Shaping a minibinder against a HicB family antitoxin

The starting design is a helical minibinder of 74 residues, modelled with its third helix lying across a set of target strands and the loop beside them. The target is a type II toxin-antitoxin system HicB family antitoxin from Capnocytophaga, possibly a single domain of it. All structures and changes in binding here are computed, and none has been measured.

Target sequence: MKEIEIFVEKHTDGTYWGTTQNFVGVVCSCGDTMEELQHNLEEAFADNIAIAKDLGEDYANDYDDVSFVYKMDLSSFFALIPEIKISSIAKKAGLNASLVRQYKNGIATASQEQTLKIQNAVHLLGRELLSARF

Starting design: LERLRRALGIESEDDFEDVLESFREALDRAEAEGRDVRKEAAALVNLAYLLGEGDRENPPDFAREVLEAYRAAQ

Predicted complex (target, then binder):
Amino acid sequence: MKEIEIFVEKHTDGTYWGTTQNFVGVVCSCGDTMEELQHNLEEAFADNIAIAKDLGEDYANDYDDVSFVYKMDLSSFFALIPEIKISSIAKKAGLNASLVRQYKNGIATASQEQTLKIQNAVHLLGRELLSARF
Amino acid sequence: LERLRRALGIESEDDFEDVLESFREALDRAEAEGRDVRKEAAALVNLAYLLGEGDRENPPDFAREVLEAYRAAQ
Repeated sequence: MKEIEIFVEKHTDGTYWGTTQNFVGVVCSCGDTMEELQHNLEEAFADNIAIAKDLGEDYANDYDDVSFVYKMDLSSFFALIPEIKISSIAKKAGLNASLVRQYKNGIATASQEQTLKIQNAVHLLGRELLSARF
Repeated sequence: LERLRRALGIESEDDFEDVLESFREALDRAEAEGRDVRKEAAALVNLAYLLGEGDRENPPDFAREVLEAYRAAQ
């Protein structure tokens, strides 16, 4: 089974776009929600493979059984989960809140190091949420 | 492939300018009808990559022109 990585971006008109990352070709699609994007992208991928088989492309036979992993940029992530307070995530990541707001609004691009700090902060929040009891 | 051509109204298989013009006409028609053309634009880009043998860093000329036409219509 092959794992297909999809890079997700939320565009200024509110549309989510996804594009294959580790595939020999390029397949993209879009949707107004993540659920719609996933449906459309996976359908487009299957269509691409079917067309490639019809054209006699041998590589297409390797993609009969695939799974999809969706990764998104920071701006798209924060837009998807607005419940996350930017100031709180910045504190957990050890970053300036104004800078993280710039990443959220697409004004600045995080370095790999800054992205990793934010990812670790988000994972820490996730572990805290899972440990909650009421 | 043939389902995509019918959906976009493309009758020529070998003329890139005809395909691009058909795409522009489909955009105009969909706008007049209030239809969303984003899925159609994505399908054309995907087909261009498949036929043009390009990648993300070296997109086929056809895929680049479709994206430029779509962005210009925004």

At one end of the binder's third helix, Arg38 meets the target's Thr15, Trp17, Cys30 and Asp32, while Lys39 pairs with target Glu43. In the middle, binder residues Ala42, Val45 and Asn46 gather around target Cys28. Further along, the binder's Tyr49 rests on target Val26, and its Leu50 leans into a target helix. Elsewhere, binder Arg3 forms a salt bridge with target Asp47, and binder Arg56 hydrogen-bonds to target Gln21.

Each design below is compared with the parent sequence, meaning the best one so far. Substitutions are always in the binder.

1. The first design combines Leu50 to Asp with Asp55 to Asn. Leu50 sits against the target's Ile51, Ala52 and Leu55, while Asp55, in a loop, only grazes target Val26. Predicted binding weakens relative to the parent sequence, and the model finds no reliable placement for the binder. Pushing a charge into a greasy patch is a plausible cause, though the substitutions are not tested separately.

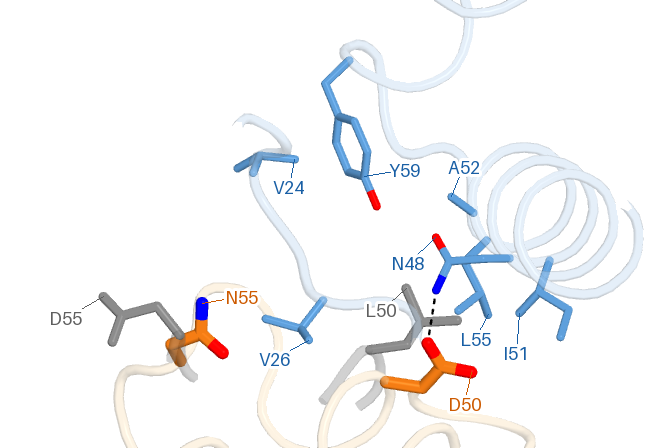
Leu50 to Asp and Asp55 to Asn near target Val26, Ile51, Ala52 and Leu55, with old side chains gray, new ones orange and target residues blue. These views use one predicted model apiece and draw its polar contacts as dashes; the text goes by what most predictions agree on, which may be fewer bonds.

2. Gly52 to Ser alters a loop position with no lasting contact with the target. The substitution is predicted to be beneficial, and this design becomes the parent sequence. Ser52 makes no steady contact either, but binder Arg56 now lies against target Gln21 and hydrogen-bonds to its backbone. Serine is less flexible than glycine and may help settle the loop.

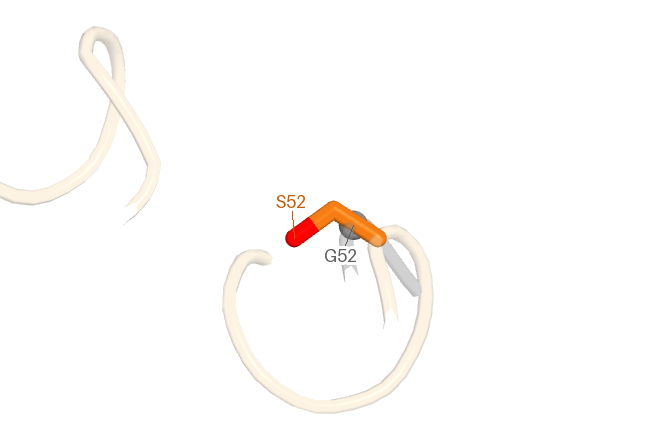
Gly52 to Ser, with no target residue near enough to draw.

3. Asn46 to Met replaces a third-helix residue that touches target Val27 and Cys28 and hydrogen-bonds to the Cys28 backbone. If tested, it should come out far behind the parent sequence. No dependable binding arrangement emerges. Methionine is longer and lacks the amide, so it probably forfeits both the fit and the backbone bond.

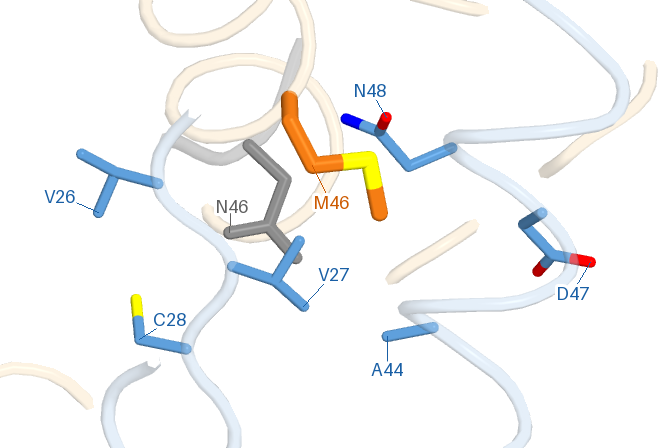
Asn46 to Met beside target Val26, Val27 and Cys28.

4. Ala42 to Leu comes with Ala73 to Gly. Ala42 nestles against target Trp17 and Cys28, whereas Ala73, in the fourth helix, has no steady partner. The computed result is weaker binding. Leu42 keeps Trp17 but trades Cys28 for Ser29 and Cys30, and binder Gln74 picks up target His11. Leucine may crowd the site, or glycine may loosen its helix.

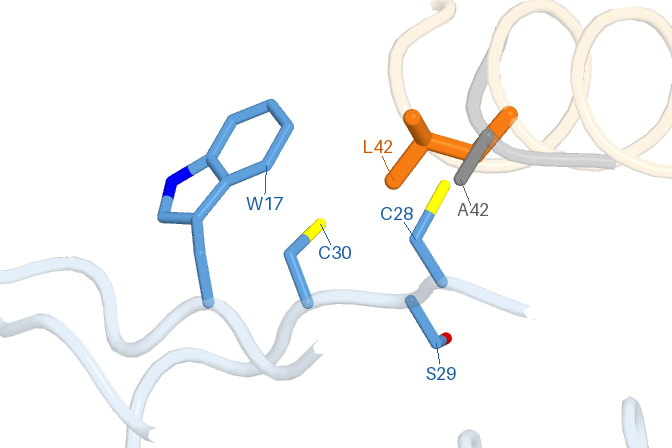
Ala42 to Leu among target Trp17, Cys28, Ser29 and Cys30.

5. Lys39 to Met changes a third-helix residue that, in the current parent, just brushes target Cys30 and Asn40. The model rates this as detrimental to binding. Met39 sits more fully against both, while binder Arg56 loses a hydrogen bond to target Gln21. Losing a positive charge near target Glu43 may cost more than the extra packing returns.

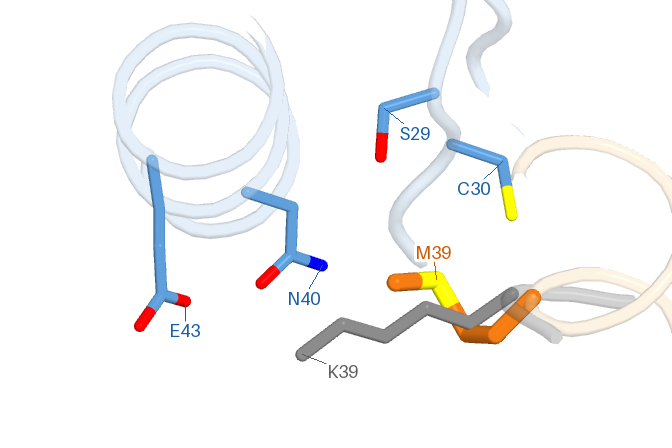
Lys39 to Met near target Cys30, Asn40 and Glu43.

6. Val37 to Ile, in the third helix, joins Asn58 to Phe, in the loop before the fourth. Neither old residue holds a steady target contact. The pair is expected to come out ahead, and both enter the parent sequence. Phe58 meets target Val26, while Ile37 stays out of contact. The binder also shifts, bringing Ala63 onto target Trp17 and Arg64 onto target His11, while Ala42 leaves Trp17 and Val45 leaves target Cys28. Engaging the fourth helix may explain the gain, but neither substitution can claim it alone.

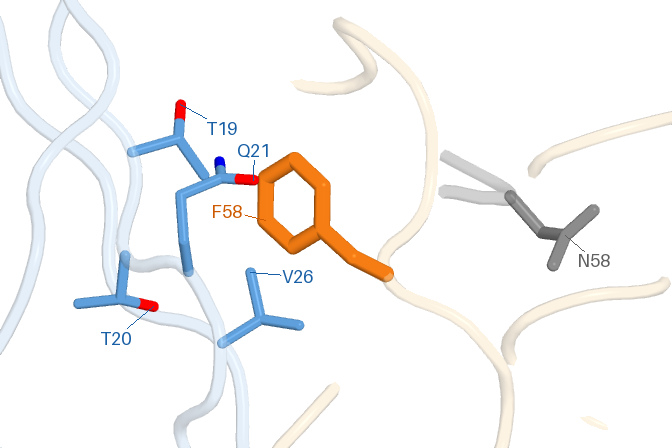
Asn58 to Phe near target Thr19, Gln21 and Val26, with the old binder overlaid on the new placement.

7. Arg38 to Leu is paired with Arg64 to His. Arg38 hydrogen-bonds to target Thr15, lies on Trp17 and forms a salt bridge with Asp32, while Arg64 rests on target His11 and Trp17. Modelled binding falls sharply. His64 keeps both neighbors and adds a hydrogen bond to His11, but Leu38 only touches Trp17 and Cys30. The missing polar contacts at position 38 are the likelier explanation.

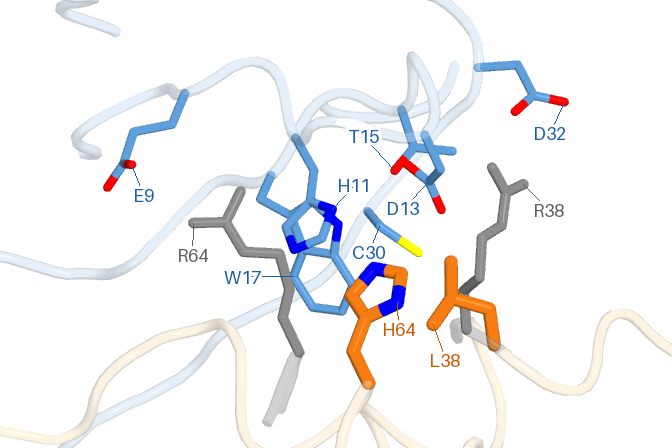
Arg38 to Leu and Arg64 to His with target His11, Thr15, Trp17, Cys30 and Asp32.

8. Ala63 to Ile enlarges a fourth-helix residue that faces target Trp17. The predicted effect on binding is detrimental. Ile63 keeps Trp17 and also reaches target Cys28, so lost contacts do not explain it. A bulky, branched side chain may fit poorly where the helix approaches the strands.

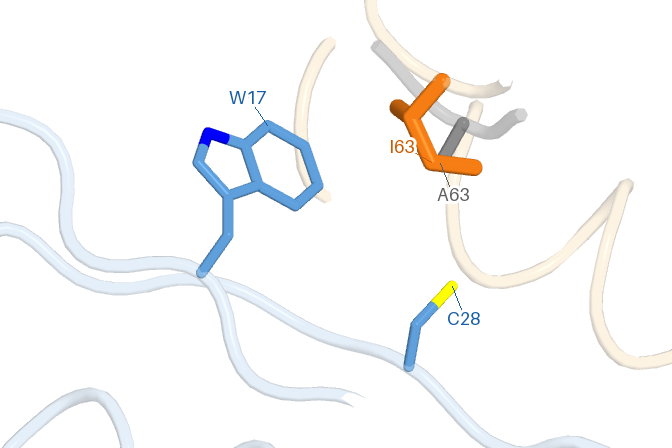
Ala63 to Ile against target Trp17 and Cys28.

9. Tyr49 to Met swaps the ring that covers target Gly25 and Val26 for a flexible chain. It should come out about level with the parent sequence, which is retained. Met49 still touches Val26, suggesting that nonpolar contact matters more here than the ring itself.

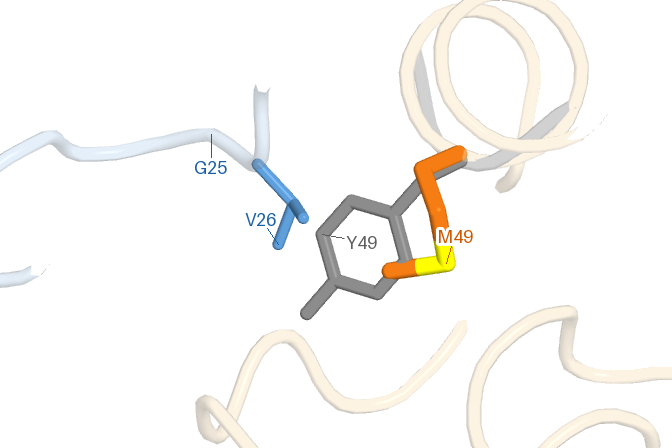
Tyr49 to Met beside target Gly25 and Val26.

10. Gly54 to Val adds a side chain at a loop position that skims target Val24. Predicted binding is much weaker, and the binder's position on the target becomes uncertain. Glycine can adopt backbone angles that valine resists, so the loop may depend on it for its shape.

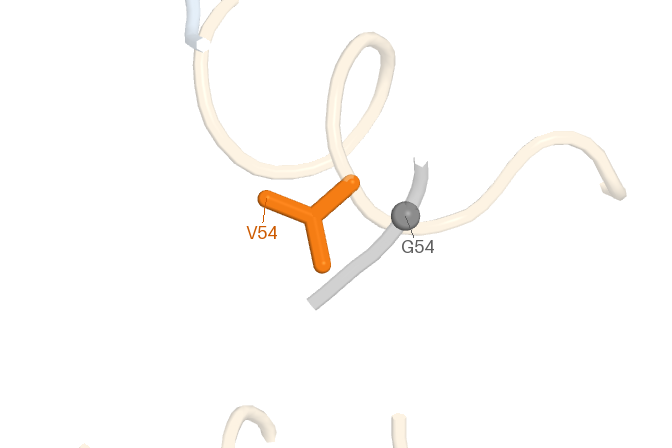
Gly54 to Val overlaid on the earlier design's placement, with no target residue near enough to draw.

11. Pro60 to Val changes a residue early in the fourth helix with no consistent target contact. In the model this is beneficial, and Val60 joins the parent sequence. It settles on target Trp17, while binder Pro59 gains target Thr19. Binder Arg56 moves onto target Gly25 and Val26 as Phe58 leaves Val26. Valine probably supplies useful nonpolar contact, and removing proline may let the helix reseat.

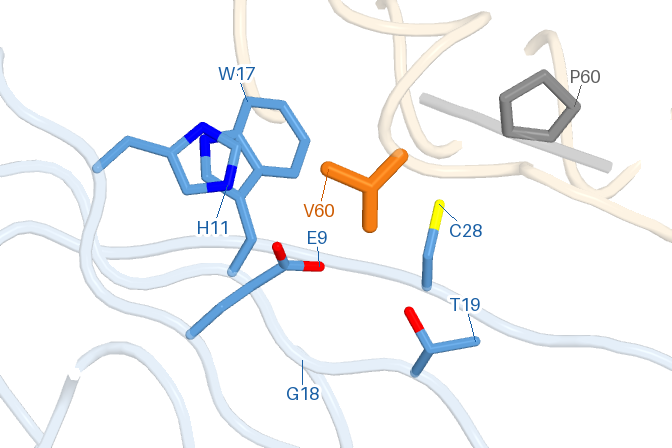
Pro60 to Val near target His11, Trp17 and Thr19, with the old binder overlaid on the new placement.

12. Ala63 to Glu accompanies Arg64 to Tyr. Both old residues touch target Trp17, and Arg64 also hydrogen-bonds to target His11. This design is expected to finish far behind the parent sequence. Those contacts survive and Tyr64 adds a hydrogen bond to Trp17, but binder Arg56 comes off target Gly25 and Val26. A larger, charged residue at position 63 may be the problem, although the pairing leaves that open.

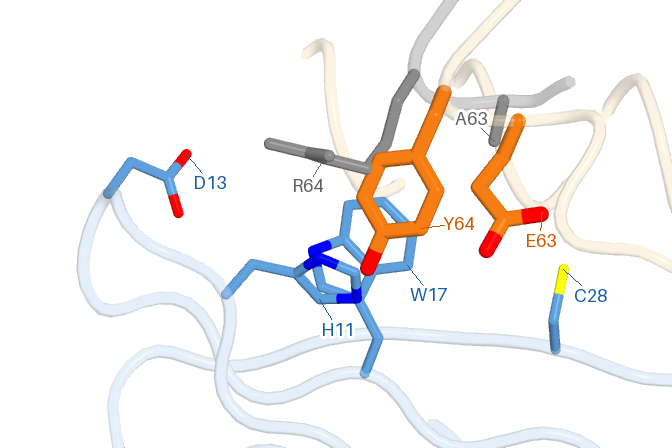
Ala63 to Glu and Arg64 to Tyr with target His11, Trp17 and Cys28.

13. Asn46 to Gln keeps the amide that bonds to the target's Cys28 backbone but extends it by one carbon. Computed binding weakens greatly. Gln46 touches only target Val27, the backbone bond disappears and the binder shifts. A new salt bridge from binder Arg64 to target Glu9 does not compensate. The amide apparently needs asparagine's exact reach.

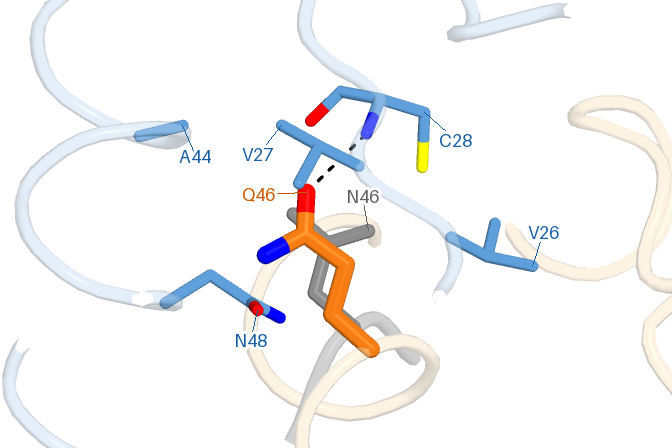
Asn46 to Gln beside target Val27, Cys28 and Asn48.

14. Arg64 to Leu removes the charge from a residue that lies on target His11 and Trp17 and hydrogen-bonds to His11. The prediction is roughly neutral, so the parent sequence stands. Leu64 keeps only Trp17, which suggests that the His11 contact contributes little.

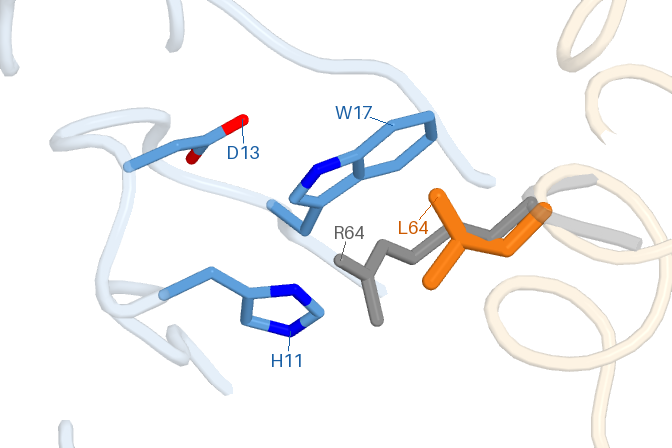
Arg64 to Leu near target His11 and Trp17.

15. Val60 to Ala trims a side chain resting on target Trp17. It should come out behind the parent sequence in a binding test. Ala60 still touches the ring but probably covers less of it. Binder Arg64 also trades its His11 hydrogen bond for a salt bridge with target Glu9, and binder Asp61 ends up near that same negative charge.

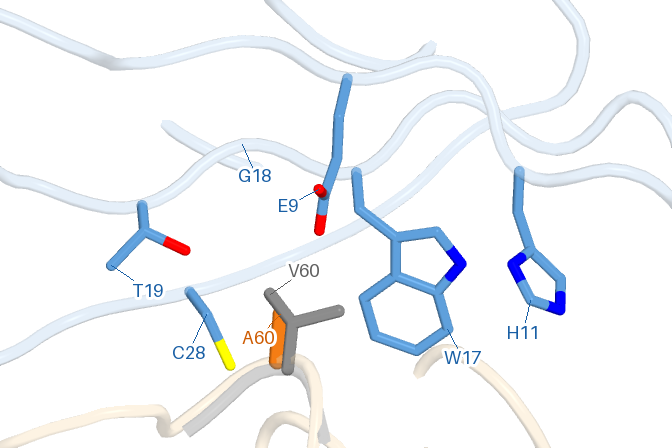
Val60 to Ala near target Glu9, His11 and Trp17.

16. Asn46 to Trp and Val60 to Ser alter the residues facing target Cys28 and Trp17, respectively. Predicted binding drops steeply, with no trustworthy model of the complex. Tryptophan probably cannot fit asparagine's slot, and serine offers Trp17 little nonpolar surface, so either could contribute.

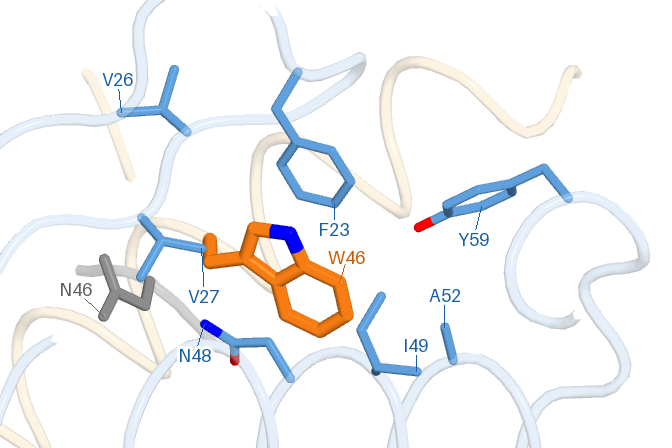
Asn46 to Trp with target Val26, Val27, Asn48 and Tyr59.

17. Arg38 to His is combined with Ala63 to Leu. Both old residues touch target Trp17, and Arg38 also holds target Thr15 and Asp32. Together the substitutions are predicted to be detrimental. His38 reaches only target Cys30, while Leu63 spreads across Trp17, Cys28 and Ser29, and binder Ala42 loses Cys28. Lost polar contacts and crowding are both plausible causes.

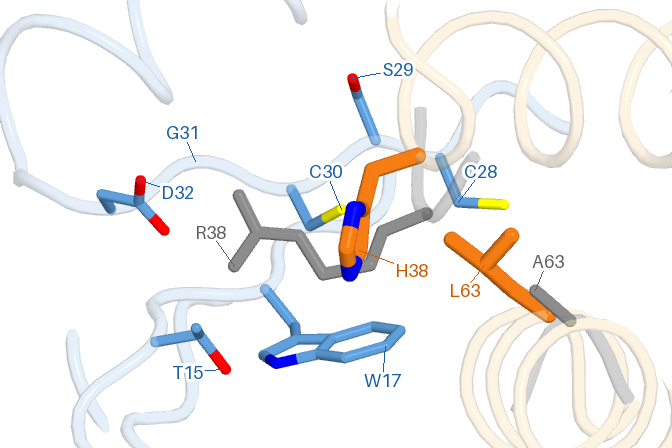
Arg38 to His and Ala63 to Leu with target Thr15, Trp17, Cys28, Cys30 and Asp32.

18. Pro59 to Leu replaces a residue at the start of the fourth helix, tucked against target Thr19, Val26 and Cys28. The design is expected to fall well behind the parent sequence. Leu59 keeps Val26 and Cys28 but exchanges Thr19 for Val27. Proline's compact, rigid ring may both suit this spot and organize the start of the helix.

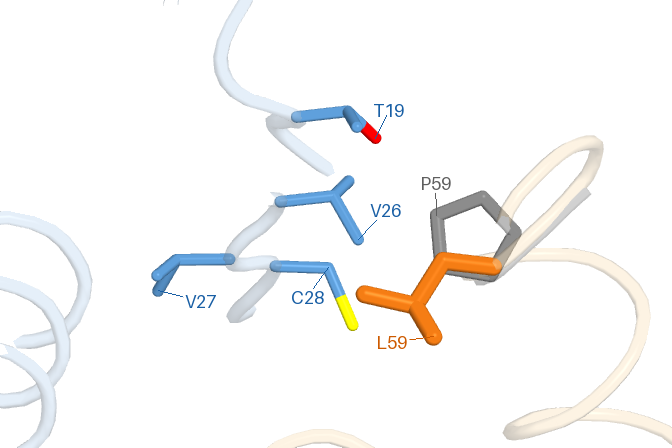
Pro59 to Leu among target Thr19, Val26, Val27 and Cys28.

19. Arg64 to Glu reverses the charge next to target His11 and Trp17. Modelled binding is essentially unchanged, and the parent sequence stays. Glu64 hydrogen-bonds to His11 and touches Trp17. As with leucine, the result suggests that no particular charge is needed here.

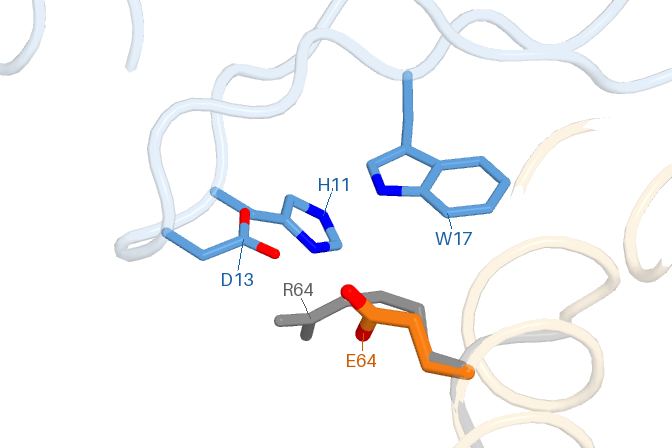
Arg64 to Glu near target His11, Asp13 and Trp17.

The best design overall is design 11, which carries Val37 to Ile, Gly52 to Ser, Asn58 to Phe and Pro60 to Val. Its predicted binding is far better than that of the starting design, and its interface is modelled with confidence.

Final design: LERLRRALGIESEDDFEDVLESFREALDRAEAEGRDIRKEAAALVNLAYLLSEGDREFPVDFAREVLEAYRAAQ

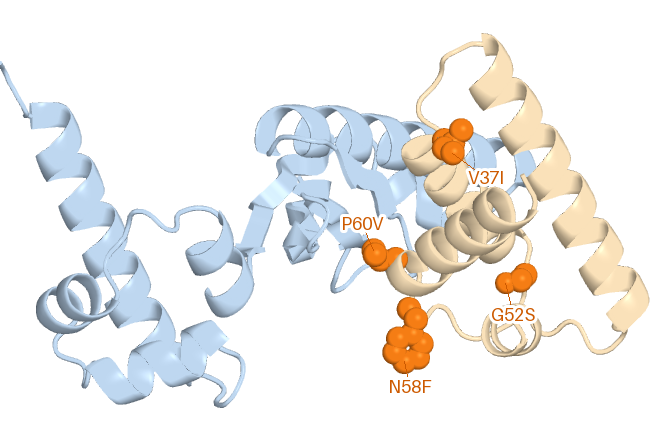
The whole final complex, with the target pale blue, the binder pale orange and the side chains that differ from the start as orange spheres.

What does this target want from a binder? The predictions favor a close fit over its Trp17 and its stretch from Val26 to Cys28, secured by well-placed polar groups. On the binder, that means asparagine at 46 for the Cys28 backbone, proline at 59, and valine at 60 against Trp17. They also favor lysine at 39 near target Glu43 and, on the evidence of paired substitutions, arginine at 38 for target Thr15 and Asp32 and leucine at 50 for target Ile51. The binder's loop does best with serine at 52 and glycine at 54. Ile37 and Phe58 help as a pair, though neither holds a steady target contact in the final model.

There is room to vary binder position 49, where methionine matches tyrosine, and position 64, where leucine and glutamate match arginine. The predictions discourage longer side chains at 46, bulk at 63 and possibly 42, a smaller residue at 60, and probably a charge at 50. Larger side chains often touch more of this target and still lower predicted binding, so fit appears to matter more than reach.